A minibinder against an archaeal peptidase domain

The target is a peptidase S24/S26A/S26B/S26C domain-containing protein from a Candidatus Pacearchaeota archaeon.

Target sequence: MKDLLIKISRLILEMFGEVVVDEYKPTVDIPSPRDIVPNENIAYNKAKKTITIKGIRGDIWLTTVSDTNSMDPVMDYGHTCILTSDFNHEDLVIGSVVVYWNGERDIIHRITDIGDDDEGRFYILKGDNNSQPDNYIVRDWHIHWLLLGVIY

Starting binder: MKRLLITIGDEVMKLTEEEIDEALESDEGTVYKTFAGNLYRVTITQEFKQGKNTLYLATAERVN

Nothing here is measured: every structure and every effect on binding is a prediction.

We begin with Glu11→Thr in the binder's second strand, where the glutamate lies against the target's Arg105 and Ile107 and forms a salt bridge with the arginine. The variant shows a large loss in predicted affinity. No reliable complex emerges, but threonine is probably too short to cover those two side chains. The starting binder remains the working design.

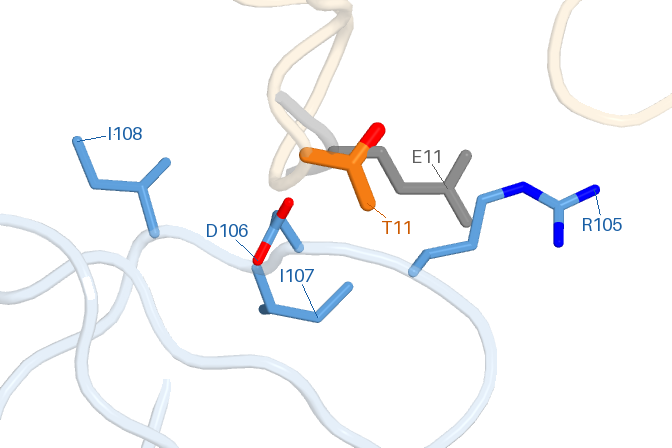
Glu11→Thr overlaid on the earlier pose beside target residues Arg105 to Ile108, with the old side chain gray, the new one orange and the target's residues blue. Throughout, dashed lines are the polar contacts of just the one model drawn; the text goes by what most predictions agree on, which may be fewer bonds.

Phe35→Trp enlarges a ring in the third strand that rests on the target's Arg105. With it in place, predicted binding is about the same. Tryptophan keeps that contact, and binder Ala60 gains a backbone hydrogen bond to target Ser66. Either ring seems adequate against the arginine, and phenylalanine stays.

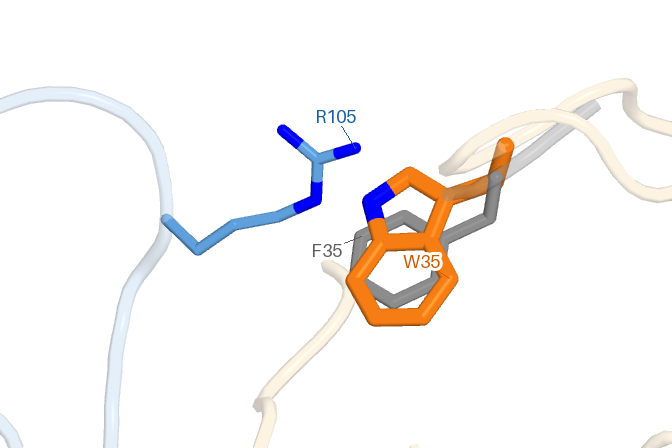
Phe35→Trp beside target Arg105.

Lys14→Arg changes a second-strand residue that leans on the target's Trp61. This variant is predicted to bind more strongly and becomes the working design. Arginine still meets Trp61, and its flat, charged guanidinium may suit the indole better. Nearby, a hydrogen bond to the target's Ile60 backbone passes from binder Arg3 to Gln50, and binder Leu55 shifts from Ile60 to Trp61.

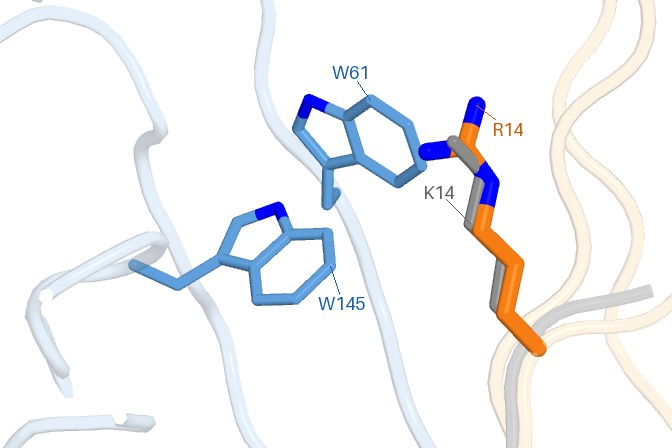
Lys14→Arg with target Trp61 and Trp145.

Met1→Gln + Glu11→Tyr pairs a terminal residue that grazes target Trp61 with the glutamate on Arg105 and Ile107. The computed effect is an improvement, and both replacements are carried forward. Gln1 makes no lasting contact, while Tyr11 covers Arg105 and Ile107 without a salt bridge, so that charge pair is dispensable. Binder Val12 loses its packing on Asp106, and Leu55 leaves Trp61. The tyrosine's broad face is a plausible source of the gain, though it is not tested alone.

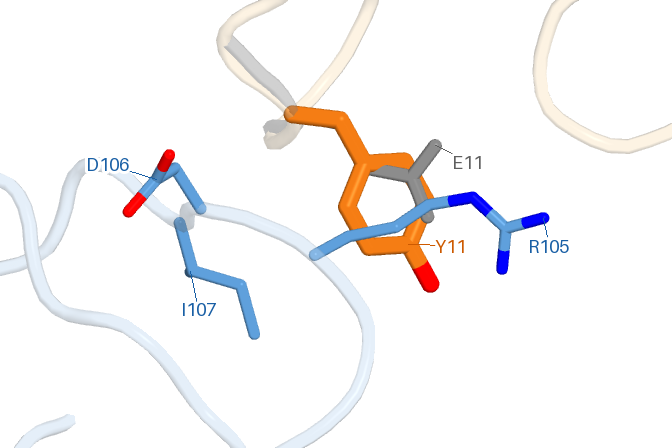
Glu11→Tyr with target Arg105, Asp106 and Ile107.

In Ile6→Val + Glu28→Asp + Lys49→Glu, only the first-strand isoleucine engages the target, through a backbone hydrogen bond to Thr63. Should the binder carry all three, its affinity is expected to rise, and they join the working design. Val6 only brushes Thr63, Thr64 and Ser66, and the other two stay clear. The contacts do not explain the gain.

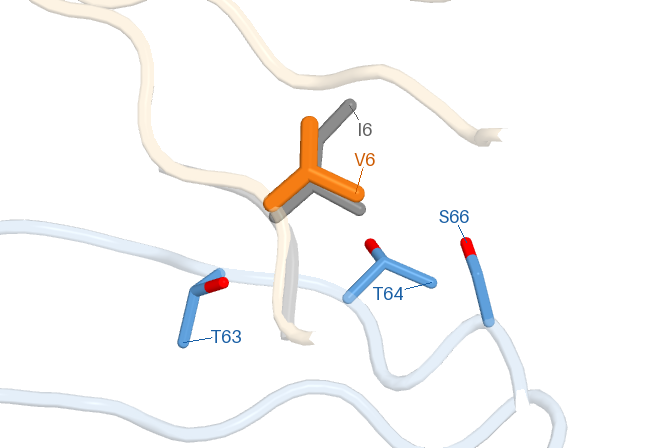
Ile6→Val with target Thr63, Thr64 and Ser66.

Gly29→Gln + Val63→Ile alters two binder loop residues with no lasting target contact. Predicted affinity is essentially unchanged. The new side chains also stay off the target, which probably explains the indifference, and neither is kept.

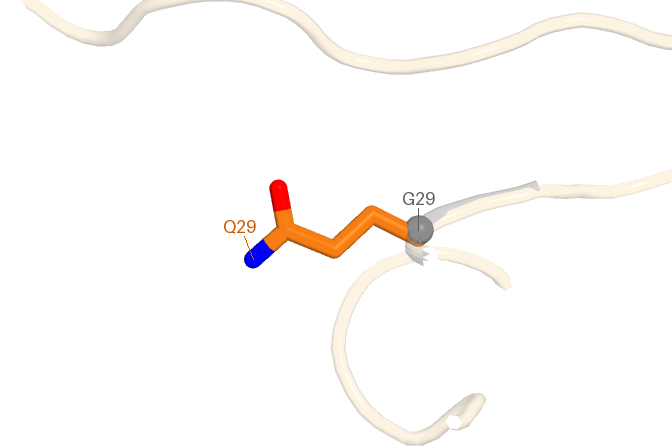
Gly29→Gln, with no target residue near enough to draw.

Thr34→Asp changes a third-strand residue that also sits clear of the target. With aspartate there, modelled binding is weaker, so threonine stays. Asp34 makes no contact either, but binder Ala36 leaves Arg105 and Thr7 loses its backbone pairing with Thr64, while Thr7 and Leu57 settle against Thr63. Aspartate is a poor strand former and may disturb the sheet that positions these residues.

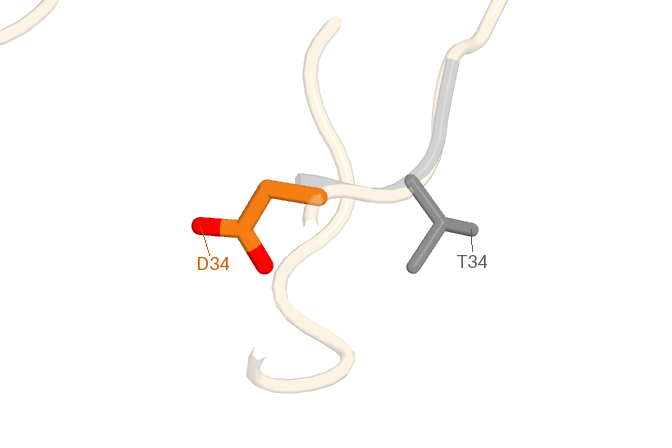
Thr34→Asp, with the old binder overlaid on the new pose and no target residue near enough to draw.

Thr59→Leu replaces a fifth-strand residue that just reaches the target's Thr64 and Ser66. The variant is predicted to bind about as strongly as the working design and is set aside. Leucine packs more fully on both, but this small polar patch apparently offers little reward for a hydrophobic side chain.

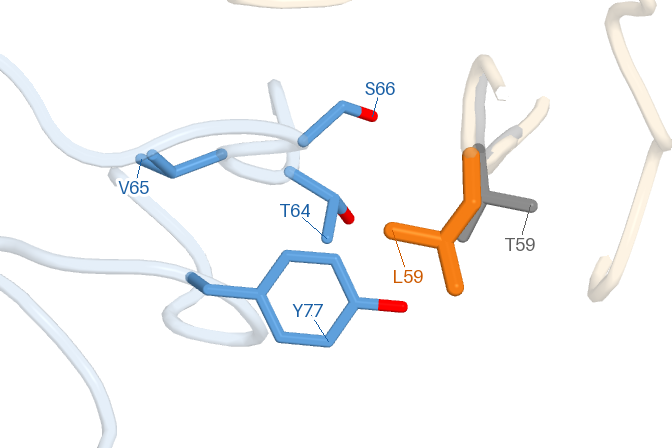
Thr59→Leu with target Thr64, Val65, Ser66 and Tyr77.

Asp27→Pro + Lys52→Glu + Thr59→Leu combines that replacement with two in binder loops away from the target. The computed effect is neutral, and none is retained. Leu59 again lies on Thr64 and Ser66, and the loops seem to tolerate both a proline and a charge reversal.

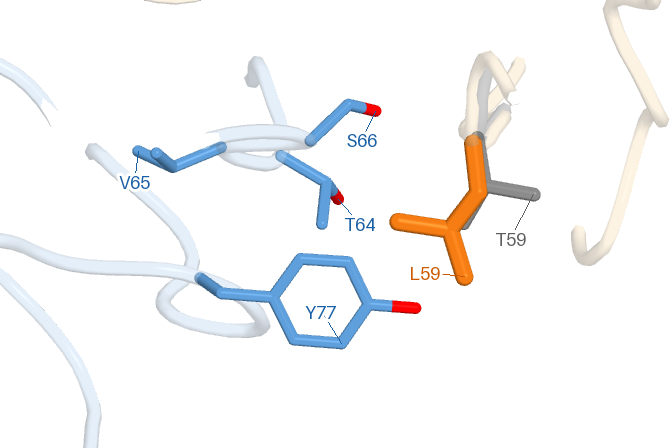
Thr59→Leu, from the triple replacement, with target Thr64, Val65, Ser66 and Tyr77.

Tyr32→Glu swaps out a third-strand ring that has no lasting target contact. Affinity is expected to hold steady. Glutamate does not reach the target either, so the position appears to matter little, and tyrosine stays.

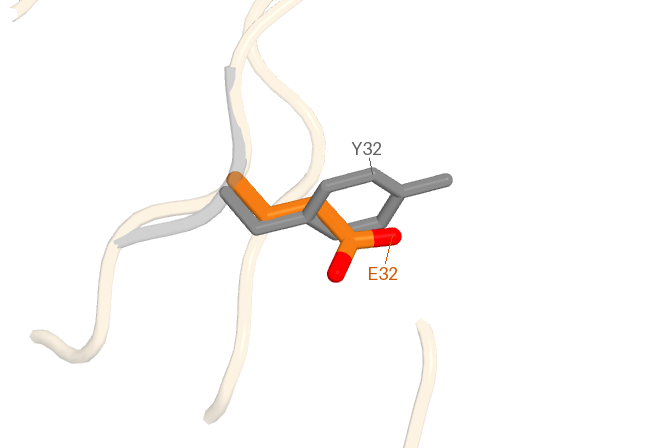
Tyr32→Glu, with no target residue near enough to draw.

Thr34→Asp + Lys52→Glu + Thr59→Leu brings together two positions off the interface and the light contact with target Thr64 and Ser66. The variant loses predicted affinity and is dropped. Leu59 now meets only Thr64, binder Ala36 again leaves Arg105, and Thr7 loses backbone hydrogen bonds to Thr63 and Thr64. Asp34 is the likely cause, since it produces a similar shift and loss alone.

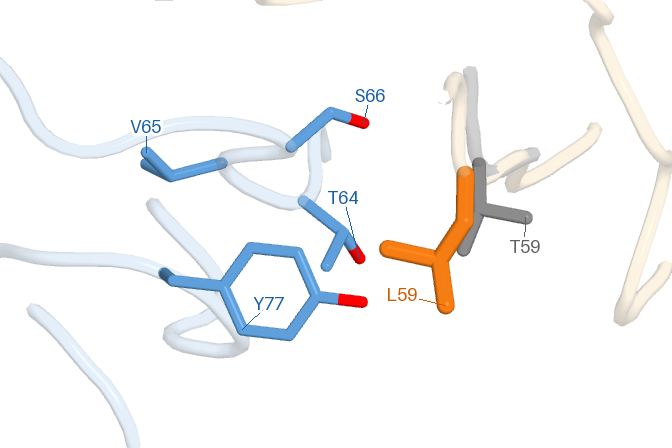
Thr59→Leu, in the variant with Asp34 and Glu52, beside target Thr64, Val65, Ser66 and Tyr77.

Arg3→Phe changes a first-strand residue that forms a salt bridge with target Asp59 and lies along Trp61. With phenylalanine in place, predicted binding is weaker, so arginine stays. The ring keeps the Trp61 contact, and binder Leu57 picks up Thr63, but neither seems to make up for the lost charge pair.

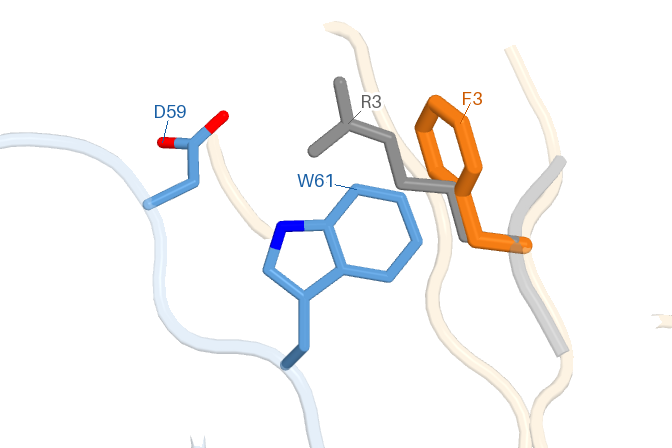
Arg3→Phe with target Asp59 and Trp61.

Tyr11→Trp + Ala58→Met enlarges both the ring on target Arg105 and Ile107 and a fifth-strand residue that skims Thr64. This variant is predicted to bind far less strongly and is discarded. It has no dependable pose; either larger side chain might crowd the interface, and we cannot separate them.

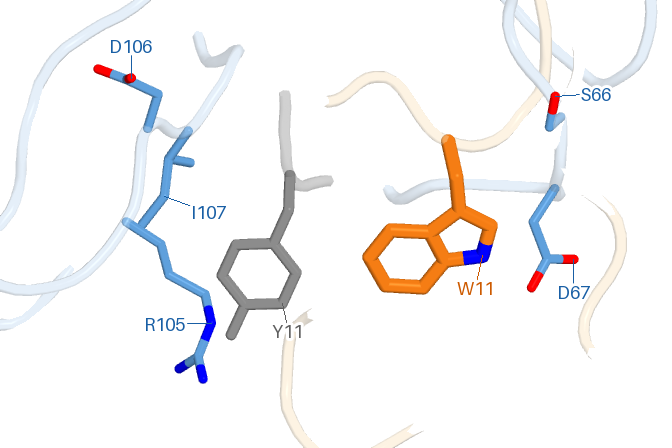
Tyr11→Trp overlaid on the earlier pose, with target Ser66, Asp67, Arg105, Asp106 and Ile107.

Thr30→Ser + Thr59→Leu changes a third-strand residue clear of the target along with the threonine near Thr64 and Ser66. The effect on modelled binding is neutral, and the working design stands. Leu59 covers both residues and binder Leu57 reaches target Thr80, yet once more the added contact brings no evident benefit.

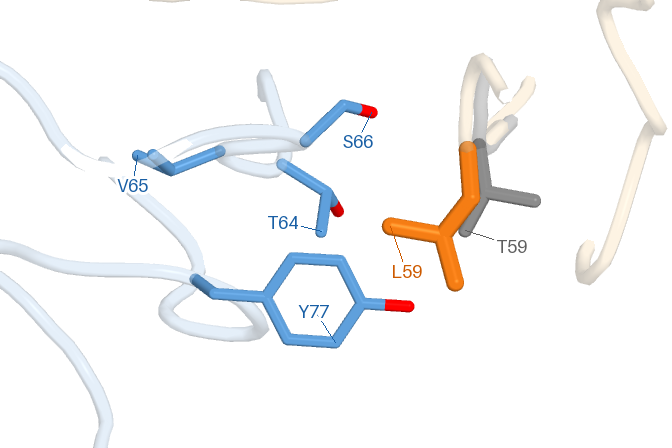
Thr59→Leu, in the variant with Ser30, beside target Thr64, Val65, Ser66 and Tyr77.

Ala36→Gly removes a loop methyl group that rests on the target's Arg105. Affinity is expected to stay about level. Glycine hardly reaches the arginine, suggesting that this contact contributes little, and alanine is retained.

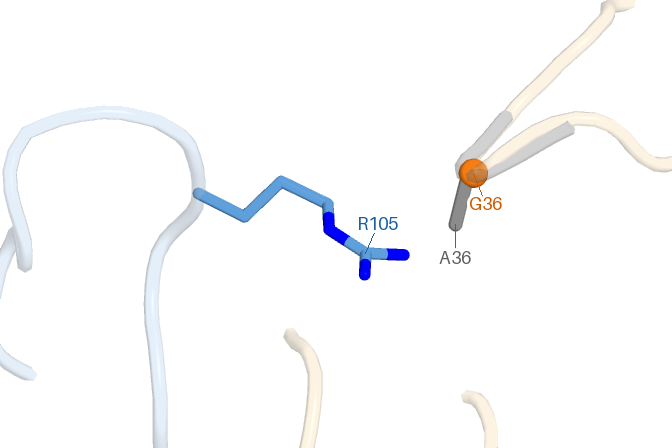
Ala36→Gly beside target Arg105.

Arg14→Asp + Ala60→Asn changes the arginine on target Trp61 and a fifth-strand residue whose backbone bonds to Ser66. Predicted affinity drops sharply, and neither is kept. No convincing complex forms. A short acid would cover the indole poorly and might be repelled by the target's Asp106, although Asn60 could also be responsible.

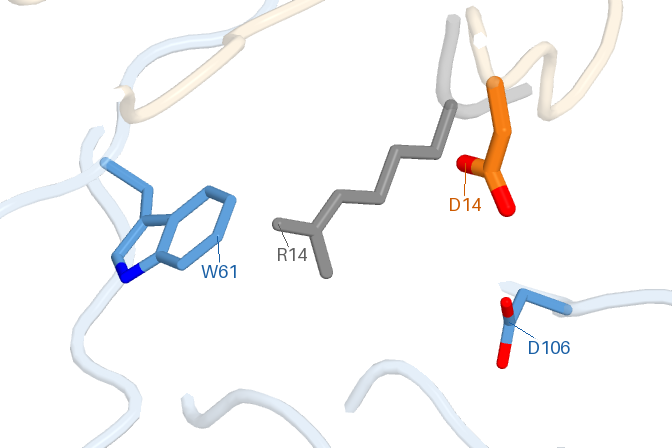
Arg14→Asp overlaid on the earlier pose, with target Trp61 and Asp106.

Leu5→Phe + Asp10→Glu + Ala36→Ile alters three contacts. The first-strand leucine lies against target Trp61 and Trp145, the loop aspartate hydrogen-bonds to Ser70 and His109 and pairs its backbone with Ile108, and the alanine meets Arg105. With all three in place, predicted binding is much weaker, and the variant is dropped. The pose is too uncertain to read. Each side chain grows, and a longer acid could misplace the hydrogen bonds, but no single cause is established.

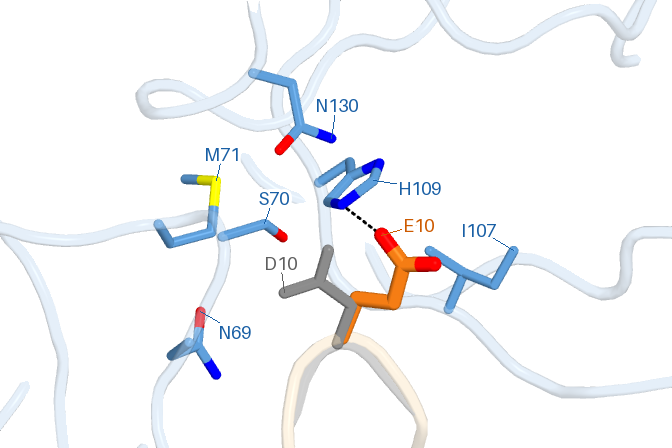
Asp10→Glu with target Asn69, Ser70, Met71, Ile107, His109 and Asn130.

Thr7→Met replaces a first-strand residue that hydrogen-bonds to target Thr63, touches Val65 and pairs its backbone with Thr64 and Ser66. The variant is predicted to bind less strongly, so threonine stays. Methionine keeps the pairing and packs against Thr63, Val65, Cys81 and Ile108, but loses this position's hydrogen bonds to Thr63, though binder Val6 gains one. A small, strand-favoring residue with a hydroxyl seems worth more here than extra hydrophobic reach.

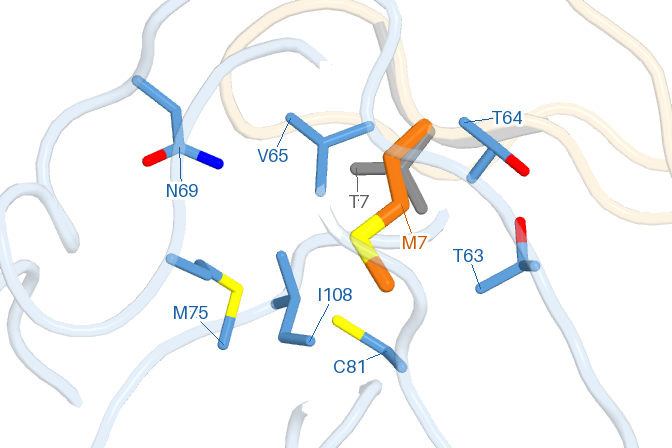
Thr7→Met with target Thr63, Thr64, Val65, Asn69, Met75, Cys81 and Ile108.

Arg3→His + Asp10→Asn + Phe35→Trp changes the binder's partners for target Asp59 and Trp61, for Ser70 and His109, and for Arg105. The computed effect is a large reduction in binding, and none is kept. No trustworthy pose results. Trp35 is neutral alone in the starting binder, so suspicion falls on removing the charges at positions 3 and 10.

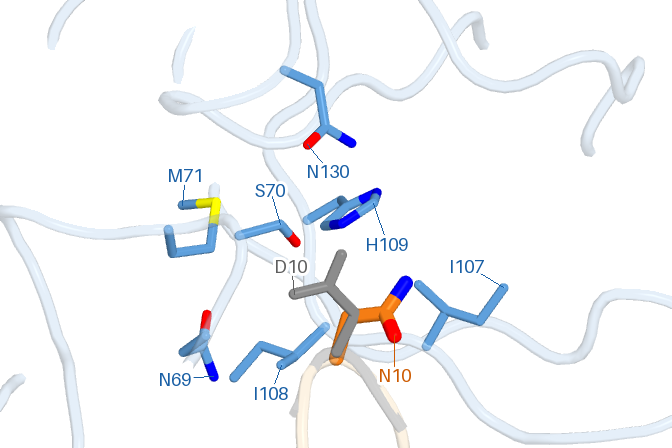
Asp10→Asn with target Asn69, Ser70, Met71, Ile107, Ile108, His109 and Asn130.

The best design overall carries Met1→Gln + Ile6→Val + Glu11→Tyr + Lys14→Arg + Glu28→Asp + Lys49→Glu. It has a confidently modelled interface and is predicted to bind far better than the starting binder.

Final binder: QKRLLVTIGDYVMRLTEEEIDEALESDDGTVYKTFAGNLYRVTITQEFEQGKNTLYLATAERVN

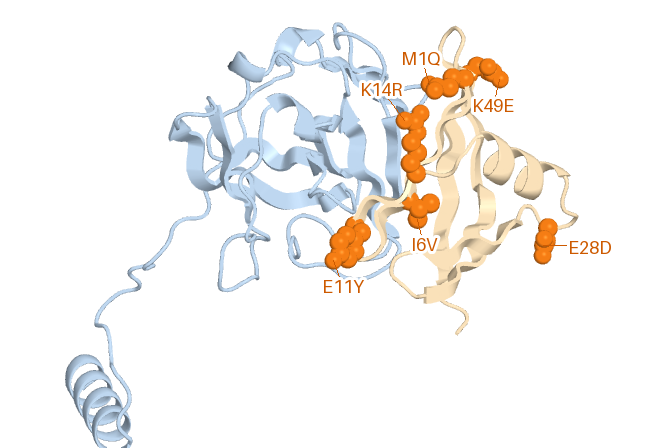
The whole final complex, with the target pale blue, the binder pale orange and the side chains that differ from the start as orange spheres.

The predictions favor a binder that pairs backbone with the target on two fronts: Thr7 with target Thr64 and Ser66, and Asp10 and Val12 with target Ile108 and Asp106. Binder position 7 prefers threonine, which also bonds to Thr63. Around the target's Trp61, they favor arginine at binder position 14 and another at 3 that can reach Asp59, with Leu5 lying against Trp61 and Trp145. The target's Arg105 accepts aromatic cover, from tyrosine at binder position 11 and phenylalanine or tryptophan at 35. Asp10 is best left bonded to target Ser70 and His109, though it is only ever replaced alongside other residues. Binder Phe48, Leu55 and Leu57 form a hydrophobic patch on target Leu62 that remains untested.

The predictions argue against threonine at binder position 11, methionine at 7, phenylalanine at 3 and aspartate at 34, even though that last position lies off the interface. Tryptophan at 11 and aspartate at 14 are suspect, on the evidence of combined replacements only, and extra hydrophobic bulk at 59 brings no predicted gain.